Researcher: The target is a FeoA domain protein from Clostridia: MKNIMKLSEVPVNYTAKIINNHLKGLPKQRLLDLGIIKGSKIYVLRKSAWGDPTAYFVKGTCIALRVEEANNIEVELWD

The starting binder is an antibody Fv: VH: EVQLVESGGGLVQPGGSLRLSCAASGFTLRDYIMHWVRQAPGKGLEWVASIFARVNFISYADSVKGRFTISADTSKNTAYLQMNSLRAEDTAVYYCARQTLRPGDGDDEEYYWGQGTLVTVSS VL: DIQMTQSPSSLSASVGDRVTITCRASQSIFSYLAWYQQKPGKAPKLLIYSDTILQSGVPSRFSGSRSGTDFTLTISSLQPEDFATYYCQQFDILSFRWTFGQGTKVEIK

Predicted starting complex, target first:
């Protein structure tokens, strides 16, 4: 069984698969509106120049998530 | 050793087509952002297009959108620029360039450039 | 729209002069600025990346700095081999787009 980890713990240039989204409110709705759900593959692109937020590629687009947001998303490494 | 070798340039009439190749060695092209940049004679640098083959993310400059197509063949470690409906203003040296997403700590150079290939669009 | 304004378009200087080139660009946490040197018939050579970091093998007389949206390339004491054209380049990771400044030609006085 693959280890479940926080999205914030996935290294740059790795792909993960979303297992659970524990976000609440508007941040959760934003991801759902983009079609980012359980089973979606999300690629870690690059940290910002300040180290936070991090840029991700998912569902054909780039998004930024702060560490607080990424901590609430459980994933497994896909690669 | 990292190398980028552009090829496929030449003389072409307006309205014609040309396909440029950027053969990469010393790294896995799929894991880097590949760019095409052009420079008209006596002019500045102009970004043309990018591809990140790992996720198939592609971007174009407005000046070439709809006429040029960037692509990559990861099995040949090669990027391409298909140029259609060529115009005199497309005359330039075309460079390919490699960009890492992991700059800084003893990893690859952030930007690495080929030597360029000349495209001349003239009657 | 991201706009890049590089100045001056050209300058004349003598060996030993301090040279400053400025690029105004977007101040985004996902945008990074680089500086290049280009000599006729050659590909651009990377000098500075990630706003201020000196590329390995580039002489220490070159430096990059930023203040808000203004980015500066400084050559502390111009050498004969530094007569060239200089470009700034911004990368936006969210769109994967590059934007170049118009260039600055540094000529011998």
């Amino acid at each position: 069984m693959k280890n479940i980890m926080k999205l914030s713990e996935v290294p740059v240039n790795y792909t993960a698969k979303i297992i659970n989204n524990h976000l609440k409110g508007l941040p959760k709705q934003r991801l759902l509106d983009l079609g980012i759900i359980k089973g979606s593959k999300i690629y870690v692109l690059r940290k910002s120049a300040w180290g936070d937020p991090t840029a991700y590629f998912v569902k054909g687009t780039c998004i930024a998530l702060r560490v607080e947001e990424a901590n609430n998303i459980e994933v497994e490494l896909w690669d | 050793e990292v190398q980028l070798v552009e090829s496929g340039g030449g003389l072409v009439q307006p309205g014609g087509s040309l396909r440029l190749s950027c053969a990469a060695s010393g790294f896995t092209l799929r894991d880097y952002i590949m760019h095409w940049v052009r420079q008209a004679p006596g002019k500045g640098l102009e970004w043309v297009a990018s591809i990140f083959a790992r996720v198939n993310f592609i971007s174009y400059a407005d000046s070439v959108k709809g006429r040029f197509t960037i692509s990559a063949d990861t099995s040949k470690n090669t990027a391409y620029l298909q140029m259609n409906s060529l115009r005199a203003e497309d005359t330039a040296v075309y460079y390919c360039a490699r960009q890492t997403l992991r700059p800084g700590d003893g990893d690859d150079e952030e930007y690495y450039w080929g030597q360029g290939t000349l495209v001349t669009v003239s009657s | 729209d991201i706009q890049m304004t590089q100045s001056p378009s050209s300058l004349s200087a003598s060996v030993g002069d301090r040279v400053t080139i400025t690029c105004r660009a977007s101040q985004s946490i996902f945008s990074y600025l680089a500086w290049y040197q280009q000599k006729p018939g050659k590909a651009p050579k990377l000098l500075i990346y990630s706003d201020t970091i000196l590329q390995s093998g580039v002489p220490s007389r070159f430096s990059g700095s930023r203040s808000g949206t203004d980015f500066t390339l400084t050559i502390s004491s111009l050498q004969p081999e530094d007569f060239a054209t200089y470009y700034c380049q911004q990368f936006d990771i969210l769109s994967f787009r590059w934007t170049f400044g118009q260039g600055t030609k540094v000529e011998i006085k």

How does it sit on the target?

Modeller: All the structures and binding changes here are computed, not measured. H: and L: mark the binder's heavy and light chains, each numbered sequentially, and unprefixed residues are the target's.

In CDR-H2, H:F52, H:V55 and H:F57 cover a largely hydrophobic strand surface formed by Y43, L45, F57 and C62, while H:R54 lies against Y43 and pairs with D79. In CDR-H3, H:R102 hydrogen-bonds to the V12 backbone, H:P103 rests on R46, and H:E110 forms a salt bridge with that arginine. L:I29, L:F30 and L:Y32 gather around the loop running from S48 to P53, and CDR-L3 meets L45, R46 and C62.

Researcher: What is the net effect on binding of H:D31S, H:L101Y and H:E110Y together?

Modeller: A predicted net loss. Originally, H:D31 has no stable contact, H:L101 only grazes the target, and H:E110 pairs with R46. Tyrosine cannot supply that negative charge, which may matter, but the variant cannot be placed reliably, so its contacts are unknown.

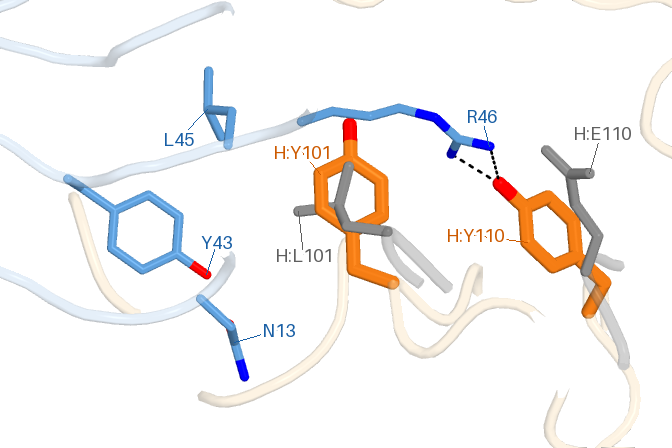
H:L101Y and H:E110Y near N13, Y43, L45 and R46, with old side chains gray, new ones orange and target residues blue. Here and below, any dashes link polar atoms that lie close in one sampled model; the description keeps to bonds found in a majority of the models.

Researcher: What are H:L101I, L:F30W and L:L94P likely to do to binding?

Modeller: Diminish it greatly, by prediction. The model finds no dependable pose. Tryptophan might crowd the site L:F30 occupies among S48, P53, T54, A55 and A64, or proline might distort the loop where L:L94 meets C62, but no replacement can be singled out.

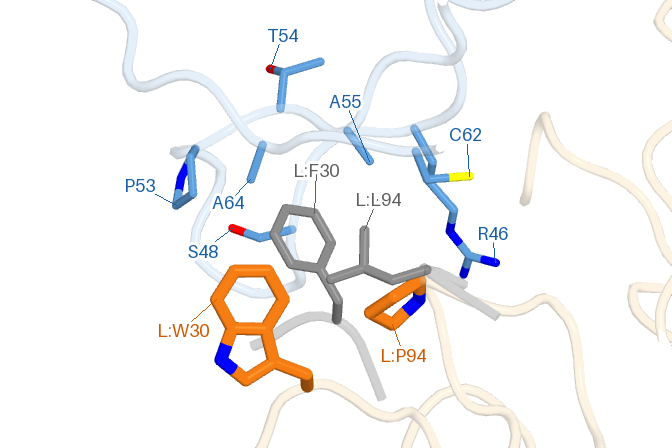
L:F30W and L:L94P laid onto the earlier design's pose, near S48, P53, C62 and A64.

Researcher: H:L101T, L:I29W and L:Y32N: keep or toss?

Modeller: Keep; predicted binding improves, making this the current lead. The pose shifts. Where leucine only brushed the surface, H:T101 rests against R46 and makes a backbone-to-backbone hydrogen bond with K47. H:T100 gains a backbone bond to R46, and H:R54 bonds to Y43. Meanwhile, both light-chain positions lose their hydrogen bonds and nearly all contact. Branched threonine favors an extended backbone, which may help CDR-H3 lie along the target strand, though the three replacements share the credit.

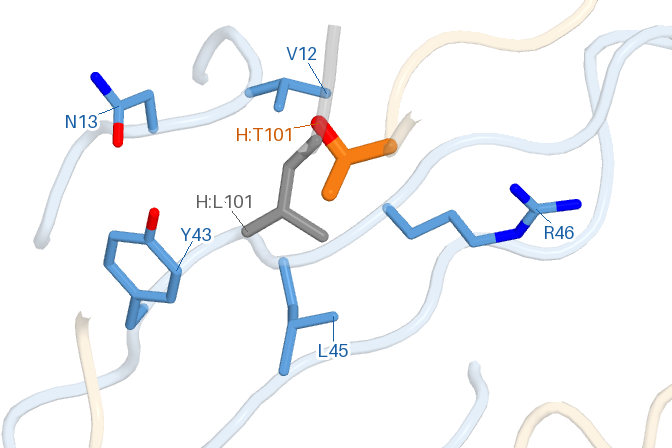
H:L101T beside V12, N13, Y43, L45 and R46.

Researcher: Is the H:T101Y variant a poorer binder than the current lead?

Modeller: Yes, it is predicted to be far poorer. No trustworthy pose emerges, but I suspect the large ring cannot fit where threonine meets R46 and K47.

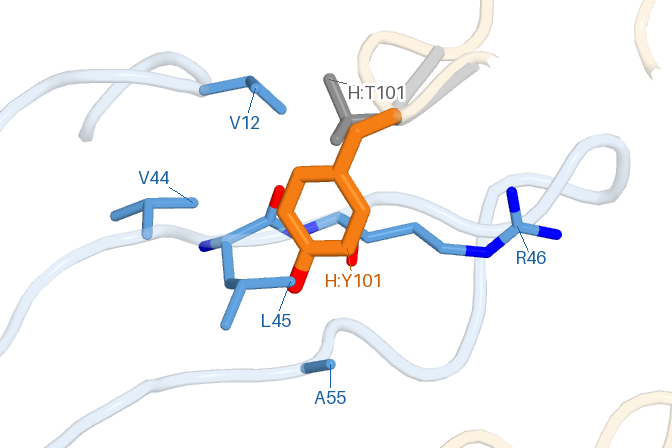
H:T101Y laid onto the earlier design's pose, near V12, V44, L45, R46 and A55.

Researcher: For H:R54N, which way does binding move, if at all?

Modeller: Downward: modelled binding deteriorates. Both residues touch Y43 and hydrogen-bond to it, so the contacts don't explain the loss. Removing a positive charge near D79 is one possibility.

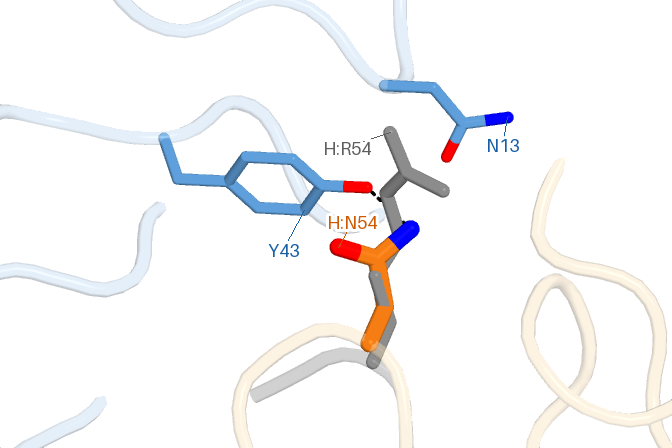
H:R54N beside N13 and Y43.

Researcher: What is the net effect of altering the current lead with H:D31S and H:F52L?

Modeller: A net gain in predicted binding, so both carry forward. H:S31 skims N13, as the aspartate did. The smaller H:L52 keeps L45 but leaves Y43, H:F57 gains L45, and H:R54 loses its hydrogen bond to Y43. Packing around L45 may improve, but this trial doesn't separate the replacements.

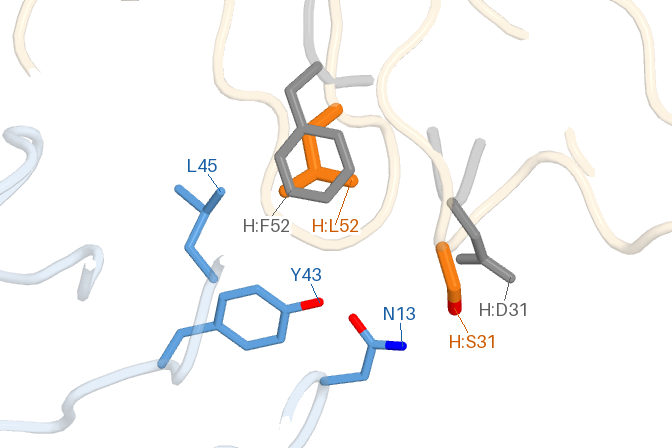
H:F52L and H:D31S with N13, Y43 and L45.

Researcher: What are H:F57L and H:T101Y likely to do?

Modeller: Likely diminish binding, the model says. H:L57 retains the phenylalanine's partners, L45, F57 and C62. H:Y101 touches V12 and R46 and bonds to the K47 backbone, but the backbone-to-backbone pairing is gone, as is the bond from H:T100 to R46. That suggests a disturbed fit along the strand.

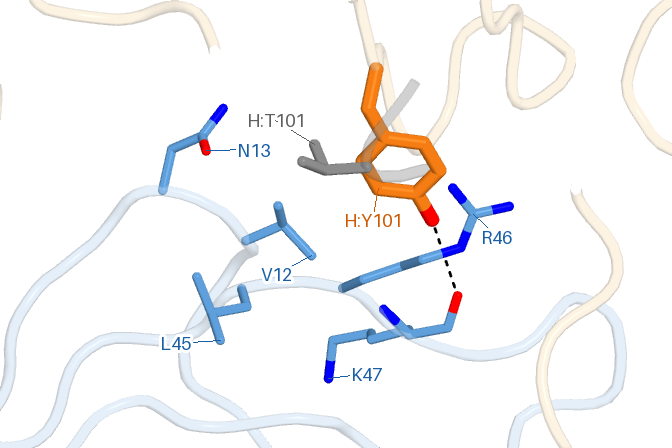
H:T101Y with V12, N13, L45, R46 and K47.

Researcher: H:T100S with H:T101Y: keep or toss, binding-wise?

Modeller: Toss; computed binding worsens sharply. H:S100 hardly reaches R46, and H:Y101 lies against V12 and N13 instead of L45 and R46. The backbone bonds to R46 and K47 both disappear, plausibly because the ring displaces the loop.

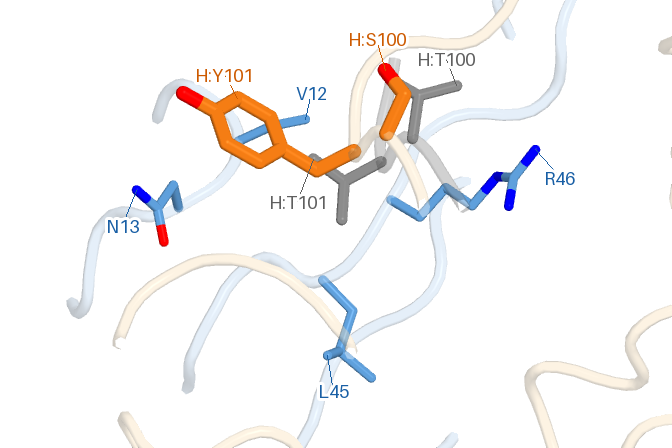
H:T101Y and H:T100S near V12, N13, L45 and R46.

Researcher: Does combining H:L52F, H:F57P and H:T101L give a poorer binder?

Modeller: Yes, a much poorer one in the prediction. H:F52 regains Y43, but H:P57 loses L45 and C62. H:L101 makes only glancing contacts, without the K47 bond, and H:P103 leaves K47 and S48. Both heavy-chain loops seem to lose part of their hold.

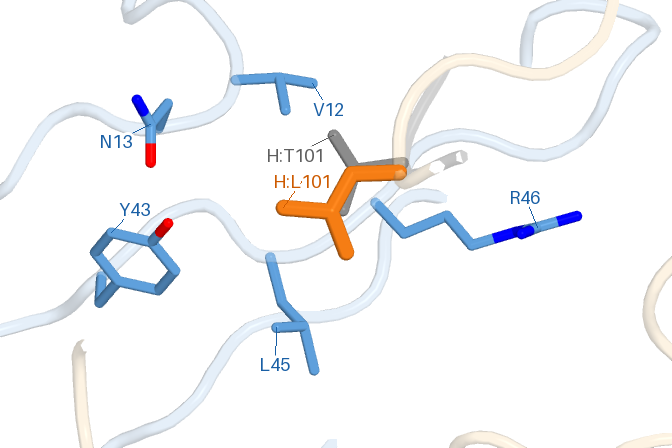
H:T101L near V12, N13, Y43, L45 and R46.

Researcher: For H:F57L alone, what is the direction of any change?

Modeller: Neither up nor down; predicted binding is about the same, and the current lead stays. Leucine keeps L45 and F57 but loses C62, as does L:L94. H:L52 moves from L45 to Y43, and H:R54 gains a bond to the N13 backbone. These shifts may balance out, and the aromatic ring appears dispensable.

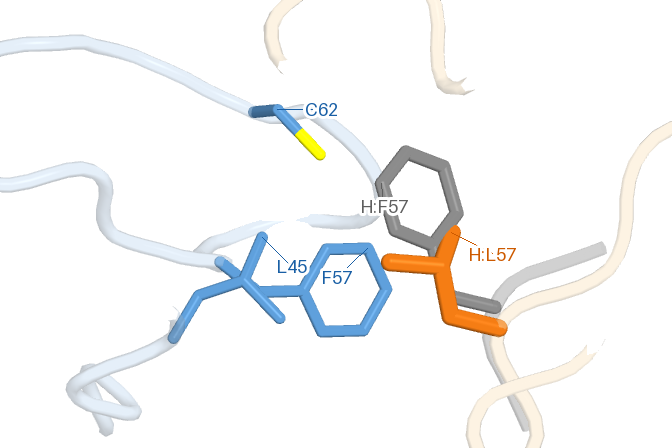
H:F57L against the target's L45, F57 and C62.

Researcher: What net effect does H:S31T have?

Modeller: A predicted net gain, and it joins the current lead. Serine scarcely reaches N13, whereas threonine sits against it, and H:T101 gains a hydrogen bond to N13 too. The added methyl group probably fills a small gap while the side chain stays polar.

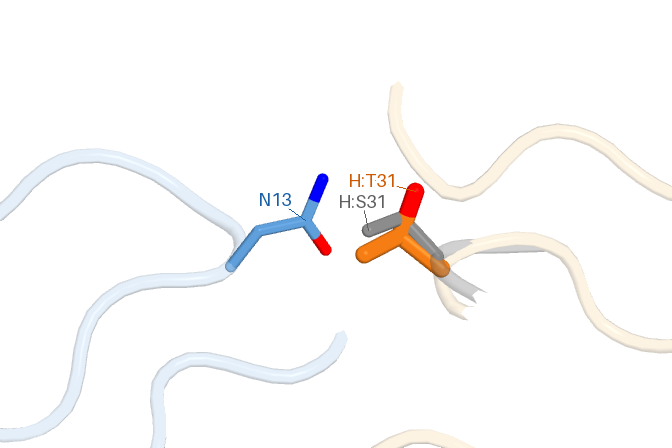
H:S31T beside N13.

Researcher: What should I expect from H:T31S, L:S50D and L:I53V?

Modeller: Greatly diminished binding, as modelled. H:S31 gives up the close N13 contact. L:D50 trades a backbone bond to W50 for contact with A49 and a salt bridge with R46, and the shorter L:V53 no longer holds W50. H:T101 also loses its R46 packing and K47 bond. The new charge pair apparently cannot repay all that.

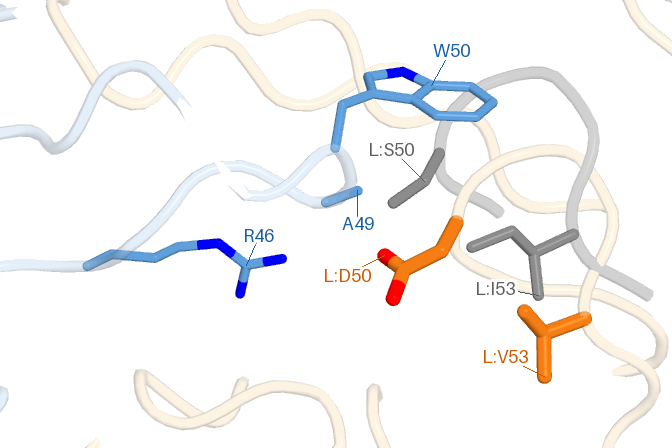
L:S50D and L:I53V with R46, A49 and W50.

Researcher: H:E110Q plus L:S31Y: keep or toss?

Modeller: Toss; expected binding is far worse. Glutamine resembles glutamate in shape but lacks the charge for the R46 salt bridge, while tyrosine adds bulk where L:S31 just brushes W50. Either could hurt, and the pose is too uncertain to say which.

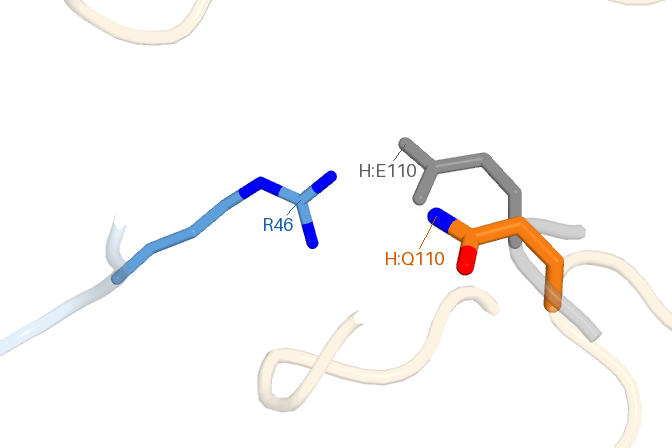
H:E110Q beside R46.

Researcher: Is the variant with H:F57A, H:T101P and L:S31G poorer than the current lead?

Modeller: Yes, by a large predicted margin. H:A57 reaches F57 but not L45 or C62. H:P101 touches V12 and keeps the K47 backbone bond, yet loses the N13 hydrogen bond and the packing on L45 and R46. L:G31 drops a faint W50 contact. Preserving the K47 bond alone seems insufficient.

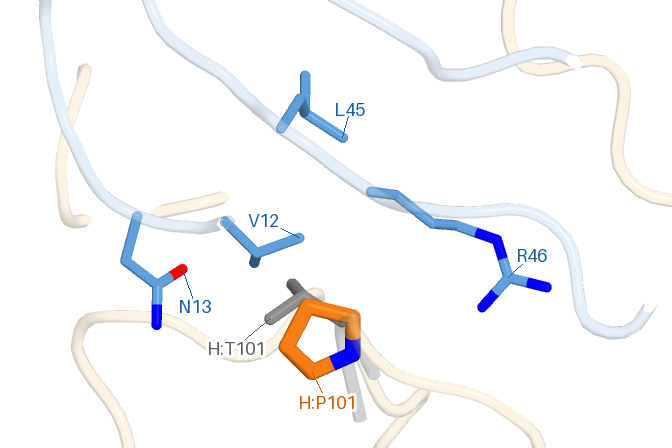
H:T101P with V12, N13, L45 and R46.

Researcher: Which direction does binding take with H:R54K, H:F57L and L:N32E?

Modeller: Upward: predicted binding improves, and all three enter the current lead. L:N32 has no stable partner, but L:E32 forms a salt bridge with R46 and touches S48. H:K54 keeps the arginine's Y43 packing and D79 salt bridge, adding a bond to the N13 backbone. H:L57 retains L45, F57 and C62. Since H:F57L alone was neutral earlier, the new polar contacts are plausible contributors, though neither is tested separately.

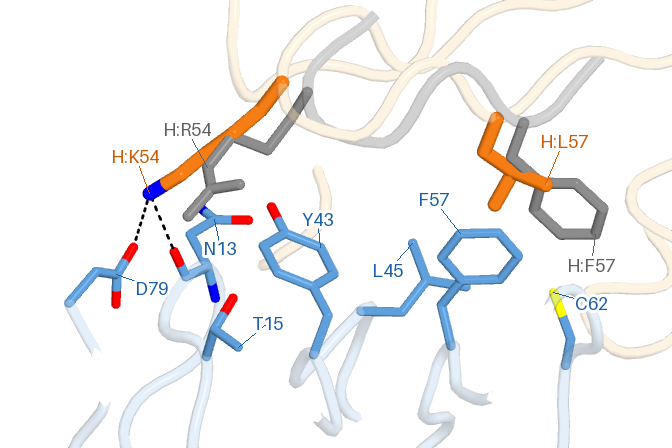
H:R54K and H:F57L with the target's N13, Y43, L45, F57, C62 and D79.

Researcher: What is the net effect of H:T100S on its own?

Modeller: A net loss in computed binding. The backbone bond to R46 survives, but H:T101 stops packing against R46 and L:L94 leaves A64. Threonine's branch may help shape the loop for its neighbor.

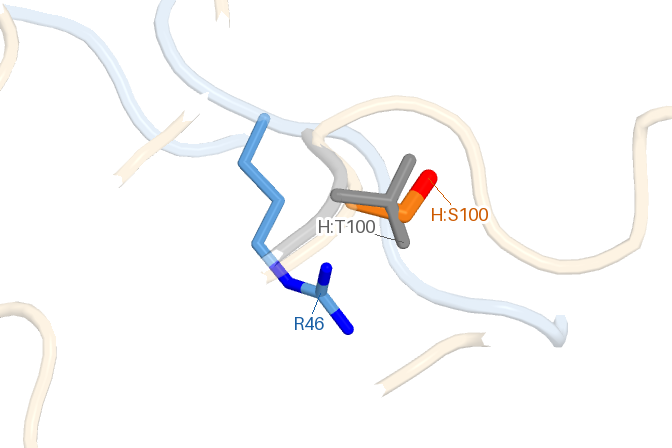
H:T100S beside R46.

Researcher: What's H:T101Y likely to do in the current lead?

Modeller: Diminish binding severely, according to the prediction. Tyrosine merely rests on N13, giving up threonine's hydrogen bonds to N13 and K47 and its R46 contact. H:R102 leaves V12, and H:P103 leaves K47 and A49, as though the ring pushes the loop away.

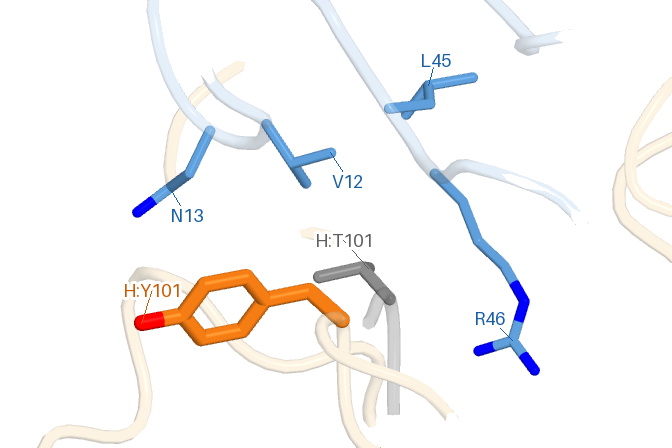
H:T101Y near V12, N13, L45 and R46.

Researcher: Which design comes out best overall?

Modeller: The one carrying H:D31T, H:F52L, H:R54K, H:F57L, H:L101T, L:I29W and L:Y32E relative to the start. It is predicted to bind far better than the starting design, with a confidently modelled interface: VH: EVQLVESGGGLVQPGGSLRLSCAASGFTLRTYIMHWVRQAPGKGLEWVASILAKVNLISYADSVKGRFTISADTSKNTAYLQMNSLRAEDTAVYYCARQTTRPGDGDDEEYYWGQGTLVTVSS VL: DIQMTQSPSSLSASVGDRVTITCRASQSWFSELAWYQQKPGKAPKLLIYSDTILQSGVPSRFSGSRSGTDFTLTISSLQPEDFATYYCQQFDILSFRWTFGQGTKVEIK

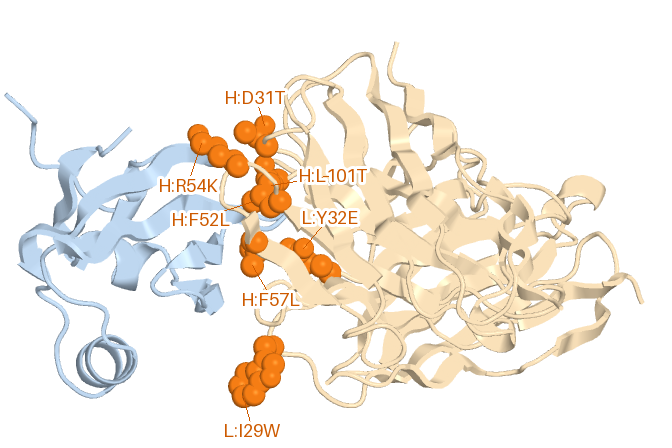
The whole final complex, with the target pale blue, the binder pale orange and side chains that differ from the start as orange spheres.

Researcher: So what does this target want from a binder?

Modeller: The predictions favor a CDR-H3 lying close along the target strand, with backbone bonds to R46 and K47. Small, branched H:T100 and H:T101 suit that arrangement, while H:P103 covers R46 through A49. They also favor acidic partners for R46, at H:E110 and L:E32, and a positive side chain near D79, such as H:K54. Beside N13, H:T31 does better than serine.

The patch of Y43, L45, F57 and C62 takes hydrophobic side chains, and the aliphatic H:L52, H:V55 and H:L57 are enough. L:F30, L:I93 and L:L94 extend that cover toward P53, A55, I63 and A64.

The clearest thing to avoid is tyrosine in place of H:T101, which lowers predicted binding in every setting tried. Serine for H:T100 and asparagine at heavy position 54 also lose on their own. Removing the charge of H:E110, or putting alanine or proline at heavy position 57, looks unfavorable too, though only combined replacements support that. An extra salt bridge to R46 appears worthwhile only if the surrounding contacts, especially those along the strand, survive.